The target is a chitin-binding type-4 domain-containing protein from Polyphaga, possibly just one domain of it.

Target sequence: MNLKLTLLLVVCLGVFINKEVNGHGYMIHPPNRASLWRIDWRQPSNYEDNEFFCGGTHVQYVLNGGKCGPCGDNWSDPVPRSNENGGTYGNGLIFVNYTAGEVIPVTSILTANHLGSLHYSLCELTDPSQPETEECFKPLRLADGTASTQLNVRDYQVISLVKLPDDFACDRCVLRWHYRTGNSWGDCPDGSGGVGCGDQEVFRSCADIRILPKDSDVPNPPEVPVVSTEPPPPPSQPPVEPDSSEETDSEEYELVCHYKPKSRKTHVEDVKKILLNP

The site includes an aromatic-rich stretch early in the target chain and a helix near its C-terminus. The binder is a three-helix minibinder of 64 residues.

Starting design: MSDPASEEFHRLIREYKAEAEGNLSAEEVEFFLNAAERMDREGPPYLPAFEIQLEQLRRARAAR

Modelled complex:
Amino acid sequence: MNLKLTLLLVVCLGVFINKEVNGHGYMIHPPNRASLWRIDWRQPSNYEDNEFFCGGTHVQYVLNGGKCGPCGDNWSDPVPRSNENGGTYGNGLIFVNYTAGEVIPVTSILTANHLGSLHYSLCELTDPSQPETEECFKPLRLADGTASTQLNVRDYQVISLVKLPDDFACDRCVLRWHYRTGNSWGDCPDGSGGVGCGDQEVFRSCADIRILPKDSDVPNPPEVPVVSTEPPPPPSQPPVEPDSSEETDSEEYELVCHYKPKSRKTHVEDVKKILLNP
Amino acid sequence: MSDPASEEFHRLIREYKAEAEGNLSAEEVEFFLNAAERMDREGPPYLPAFEIQLEQLRRARAAR
């Protein structure tokens, strides 16, 4: 057996295994900071907006003592972290106004459903020049008075009816979506073992919202449609280029484990023709 | 080259242009050129986001 081929296969498998651990879900409405590009074409793309998992369970629970960035980043990342106010995706854009005391529909996309539950919390961002902190977030209840939305095995798109506090308004609030998965074995509080107990994988999304006073007549911006063409095809999943067995035996072969589309520049040229054609 | 995603992308642009009777704003032209660059760079995975963005553009046009 060729040792260099064996090492190459191991490296490729390692990359694919890491990708398979990623991507469980996100809040799409209200649109979370990392997903704004999906509705606002001026925003930077992020195909990994379903991957804000605190850096992974080893990073979260072993290296960071269970801590997660308030918006799902790795706790150890420099503040402001990418999904925090002032980070790459935290630019303060508000697409939805709500009203104090409103029951709001919050839409989640679960790109890999690992059961468990969805939890919501609210932070008033009183100093918009600073990122939100963990202690700012106050838990919200659902309209039925329960604390969380429980996930079923076939859930892909889930709507939670979240109750906003009565008599509370804010110019800038952060709504946090918190997904605690429920598919890992762990120690339950009663001393038993069980699936969904103990340390679980966590995902977070943060959305900037405004909450108007109850007596306000300010209309909401137009609602953003949620297109049910999701799940998207795996983005950037390479079309098996290179092959697992690699097409060459040369040591000069460079393994590329990312998507390489056939760049023909045909779309730019074709679109120009479409736009100019009477 | 019968890439289904590319055919749908171009079809949607032609459809929008026809709805606008060829009267596209500078913003609309900028959007379509940006979308074409994203299709070239990011490929078919961009198409679902393009459809959402296009619907937003259509609503904005209808409100004018």

All structures and binding outcomes here are computer predictions, not measurements.

## Trial 1

Problem: Would you expect F9L, A36N and D40Y to destabilise the starting complex?

Solution: Yes, it is likely destabilised severely. In the starting binder, Phe9 and Ala36 sit against target His267 and Val271, while Asp40 hydrogen-bonds to target His267. The variant cannot be placed reliably. Larger side chains at 36 and 40 may crowd the target helix, but no single substitution can be blamed.

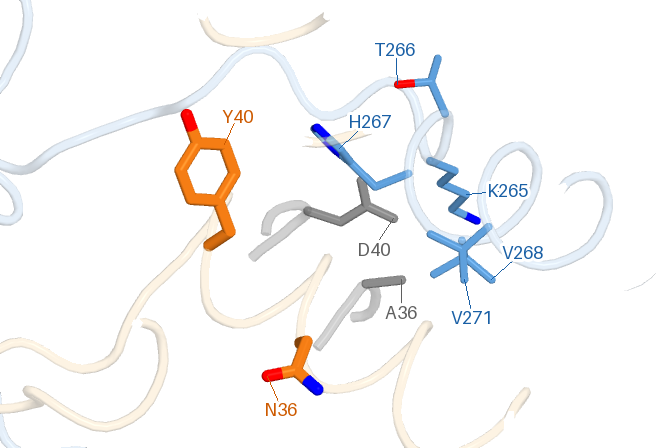
D40Y and A36N overlaid on the earlier pose near target His267, Val268 and Val271, with old side chains gray, new ones orange and target residues blue. These views use one predicted model apiece and draw its polar contacts as dashes; the description keeps to bonds found in a majority of the models.

## Trial 2

Problem: With E42M, P44A and P45A, would the binder hold the target more firmly?

Solution: Yes, a firmer hold is predicted, and this becomes the best design so far. In helix 2, Glu42 hydrogen-bonds to target Ser45 and Tyr47, whereas Met42 rests against target Trp37 and Tyr47, rings that plausibly suit a nonpolar neighbour. The new alanines make little contact. The pose also shifts, bringing binder Arg38 against all three of those target residues, so the cause remains open.

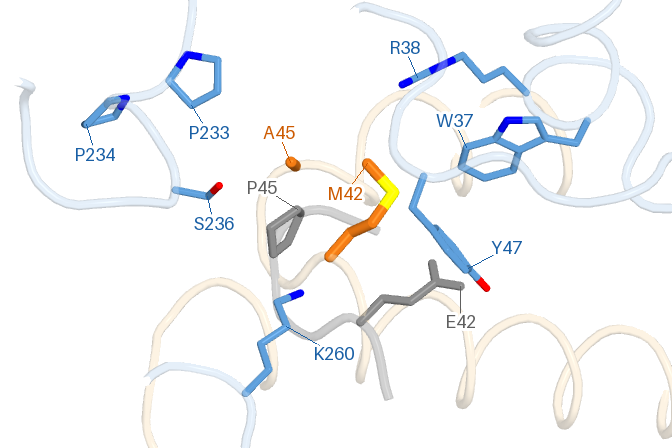
E42M and P45A near target Trp37, Arg38 and Tyr47.

## Trial 3

Problem: Do F31M, R38A and Q53Y strengthen the binder's hold?

Solution: No, predicted binding gets much weaker. Beforehand, binder Phe31 and Gln53 touch target Trp41, and binder Arg38 and Gln53 hydrogen-bond to the target backbone. Disrupting this network may be the cause, though the variant has no dependable pose to confirm it.

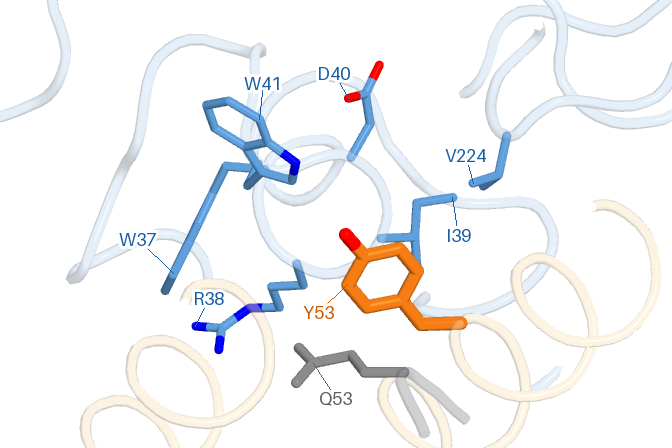
Q53Y near target Trp37, Ile39 and Trp41.

## Trial 4

Problem: Tag the variant with R14Q and R41F as better, worse or a tie.

Solution: Worse, by a wide predicted margin. Binder position 14 still meets target Ile274, and position 41 still meets target Tyr47. Two positive charges go, and binder Lys17 loses a hydrogen bond to the backbone of target Leu275, but the contacts hardly explain so large a drop.

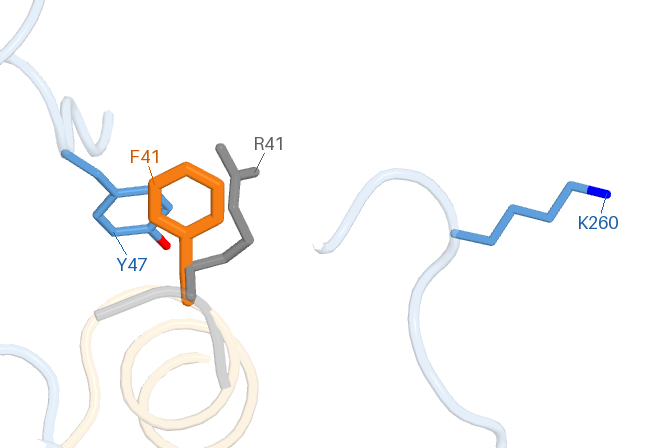
R41F near target Tyr47 and Lys260.

## Trial 5

Problem: Would you expect A49D and A60E to destabilise the complex?

Solution: No, it is likely stabilised, and both substitutions carry forward. In helix 3, Asp49 keeps alanine's contact with target Arg38 and adds a salt bridge. Position 60, previously unengaged, now pairs with target Arg42, and binder Gln56 gains a hydrogen bond to the backbone of target Trp41. Matching acids to these arginines probably helps.

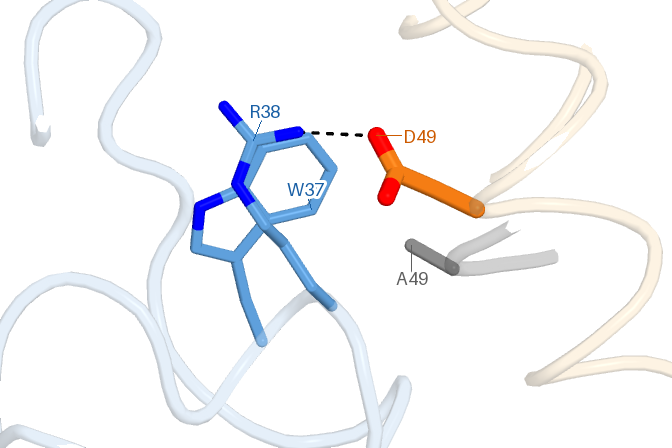
A49D near target Trp37 and Arg38.

## Trial 6

Problem: Would R41N and E51K give the binder a firmer grip?

Solution: Yes, the modelled grip is firmer, making this the best design so far. Asn41 touches target Tyr47 as arginine does, and neither residue at 51 has a lasting target contact. The benefit may be indirect, since binder Pro48 and Ile52 now reach target Glu230 and Ser228, respectively.

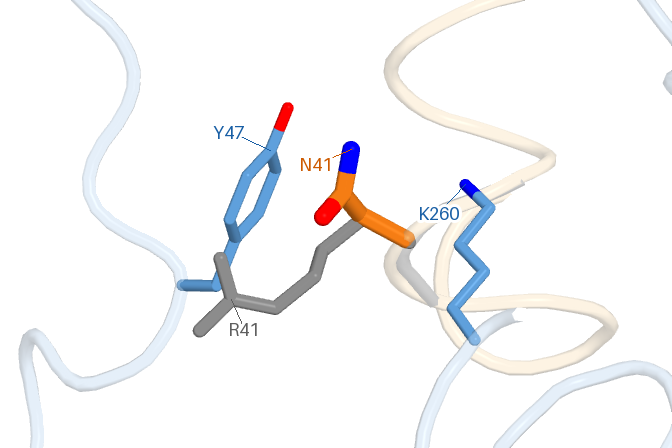
R41N near target Tyr47 and Lys260, with the old binder overlaid on the new pose.

## Trial 7

Problem: Do F31L and F32V strengthen binding?

Solution: No, computed binding is far weaker. These helix 2 positions still touch target Trp41 and Leu275, respectively, and Val32 adds target Val271, while binder Ile52 loses target Ser228. The smaller side chains may fill the interface or support the fold less well than aromatic rings.

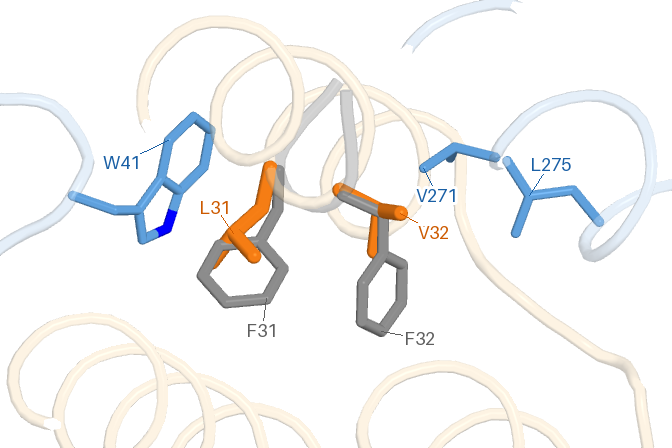
F31L and F32V near target Trp41, Val271 and Leu275.

## Trial 8

Problem: Is the variant with S6H and E30V better, worse or a tie?

Solution: A predicted tie, so neither substitution is kept. Binder His6 preserves serine's packing and hydrogen bond with target His267. Val30 lies against target Trp41 as glutamate does, suggesting that this contact needs no charge.

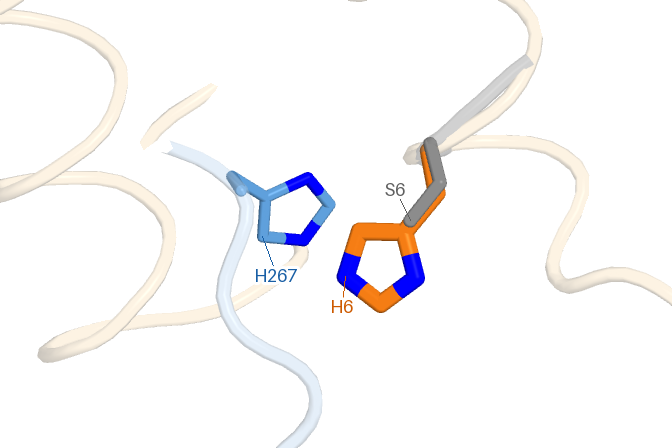
S6H beside target His267.

## Trial 9

Problem: Would you expect K17M, E37M and R38Q to destabilise the complex?

Solution: Yes, it is likely destabilised. Binder Lys17 hydrogen-bonds to the backbone of target Ile274, Leu275 and Asn277, at the helix end, where methionine offers only packing. Binder Gln38 keeps arginine's aromatic neighbours but trades hydrogen bonds with target Trp41, Gln43 and Ser45 for bonding to Tyr47. Position 37 stays peripheral, and binder Gln56 also loses hydrogen bonds. These polar losses plausibly outweigh the added packing.

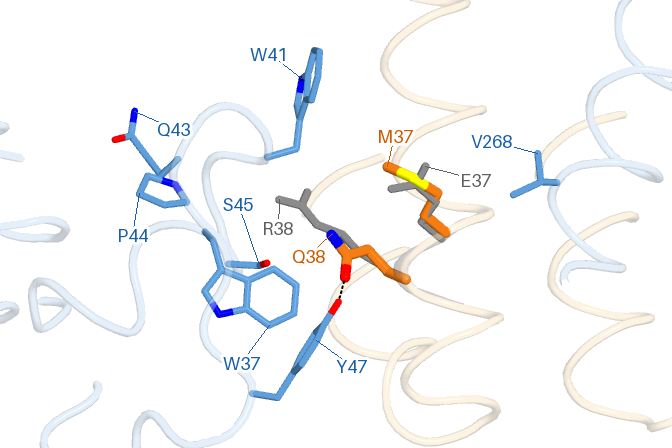
R38Q and E37M near target Trp37, Trp41, Tyr47 and Val268.

## Trial 10

Problem: With V29Y, E30D and Y46A, would the binder hold on more firmly?

Solution: No, it is predicted to hold much less firmly. Binder Tyr29 gains fuller contact with target Leu275, but the shorter Asp30 only grazes target Trp41, and Ala46 gives up tyrosine's contact with target Trp37. Uncovering the tryptophans may be the main cost.

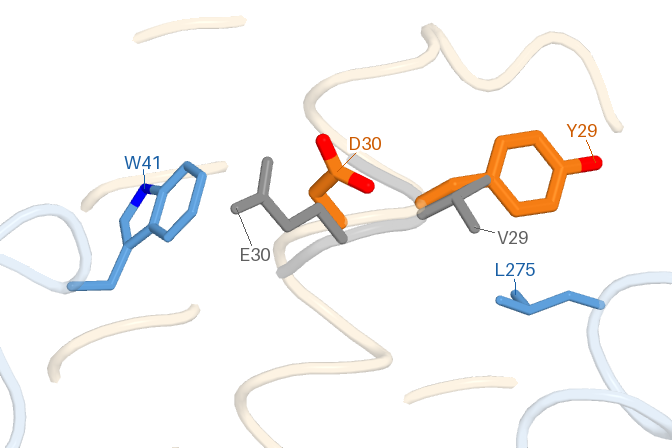
V29Y and E30D near target Trp41 and Leu275.

## Trial 11

Problem: Do N41R and A45P strengthen the binder's hold?

Solution: No, expected binding falls sharply. In the best design so far, Asn41 meets target Tyr47, and Ala45 meets target Pro232 and Pro233. The variant has no trustworthy placement. Both substitutions restore starting residues, so their effect may depend on the changes made since.

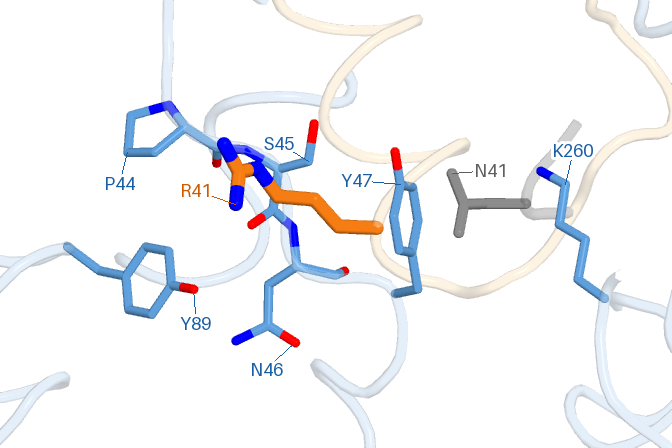
N41R overlaid on the earlier pose near target Ser45, Tyr47 and Lys260.

## Trial 12

Problem: Tag the variant with L33D, A36S and Y46F as better, worse or a tie.

Solution: A tie in predicted binding, and none is kept. Binder Asp33 nearly loses leucine's contact with target Lys272, and Ser36 loses target Val271, while binder Lys17 and Leu24 gain packing against target Leu275. Phe46 still covers target Trp37, suggesting that tyrosine's hydroxyl is dispensable.

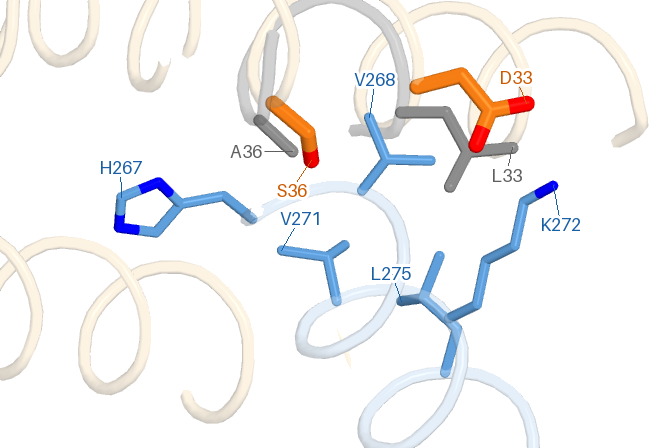
A36S and L33D near target His267, Val271 and Lys272.

## Trial 13

Problem: Would you expect P48I, D49Q and Q56D to destabilise the complex?

Solution: Yes, a large destabilisation is predicted. Binder position 48 leaves target Glu230, neutral Gln49 replaces the salt bridge to target Arg38 with a backbone hydrogen bond, and position 56 loses its bonds to target Asp40 and Trp41. That target aspartate may also repel the new Asp56.

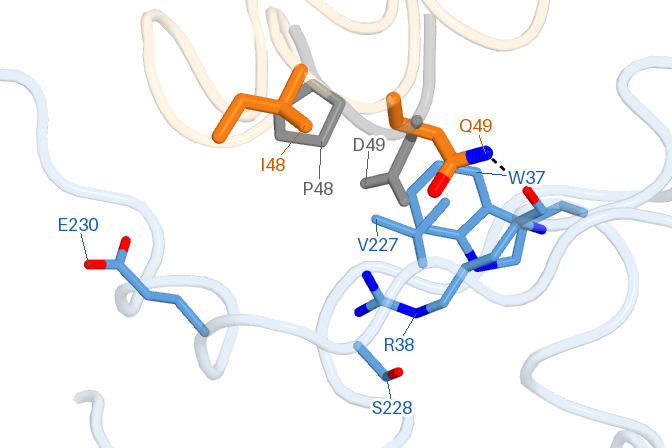
D49Q and P48I near target Arg38, Ser228 and Glu230.

## Trial 14

Problem: Would D40N and A44S make the binder hold more firmly?

Solution: No, the predicted hold is about as firm as before, and neither is kept. Binder Asn40 retains the hydrogen bond to the backbone of target His267 but loses the one to its side chain. Ser44 meets target Pro233 more fully than alanine does, so small gains and losses may cancel.

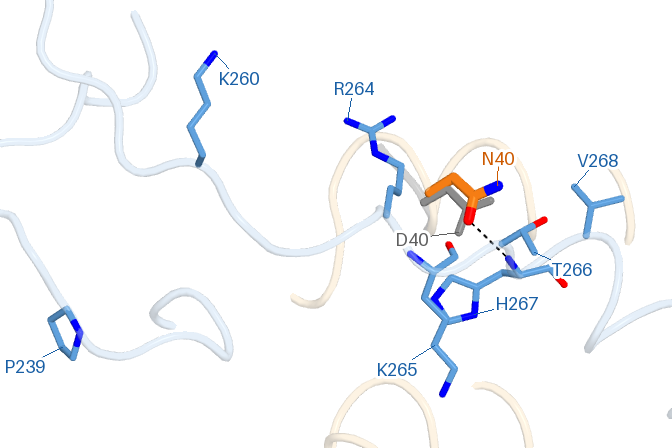
D40N near target Thr266, His267 and Val268.

## The best design and its lessons

The overall best comes from trial 6. It carries R41N, E42M, P44A, P45A, A49D, E51K and A60E, and is predicted to bind far better than the start.

Final design: MSDPASEEFHRLIREYKAEAEGNLSAEEVEFFLNAAERMDNMGAAYLPDFKIQLEQLRRERAAR

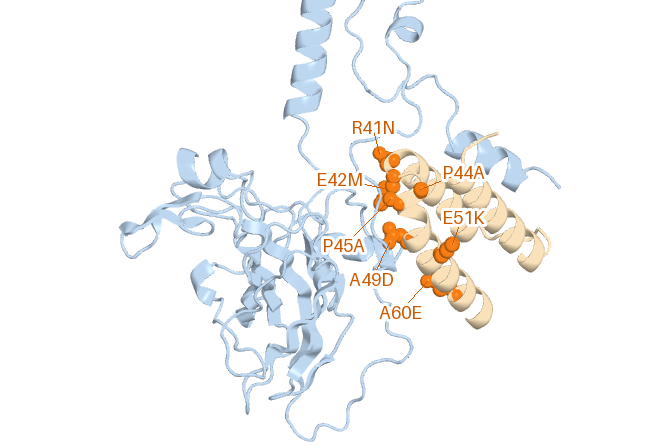
The final complex, with the target pale blue, the binder pale orange and side chains that differ from the start as orange spheres.

Because every trial combines substitutions, preferences at single positions are inferences. Around target Trp37, Trp41 and Tyr47, the predictions favor a binder with aromatic rings at 31 and 46, methionine at 42, asparagine at 41 and a hydrogen-bonding arginine at 38. They also favor acids at 49 and 60, facing target Arg38 and Arg42, with glutamine at 56.

Along the target's C-terminal helix, they favor binder Phe9 and Phe32, a hydrogen-bond donor such as lysine at 17, a small residue at 36, and aspartate or asparagine at 40. They weigh against shrinking the interface aromatics, crowding target His267, placing arginine or phenylalanine at binder position 41, and giving up the backbone hydrogen bonds made by binder Lys17, Arg38 and Gln56.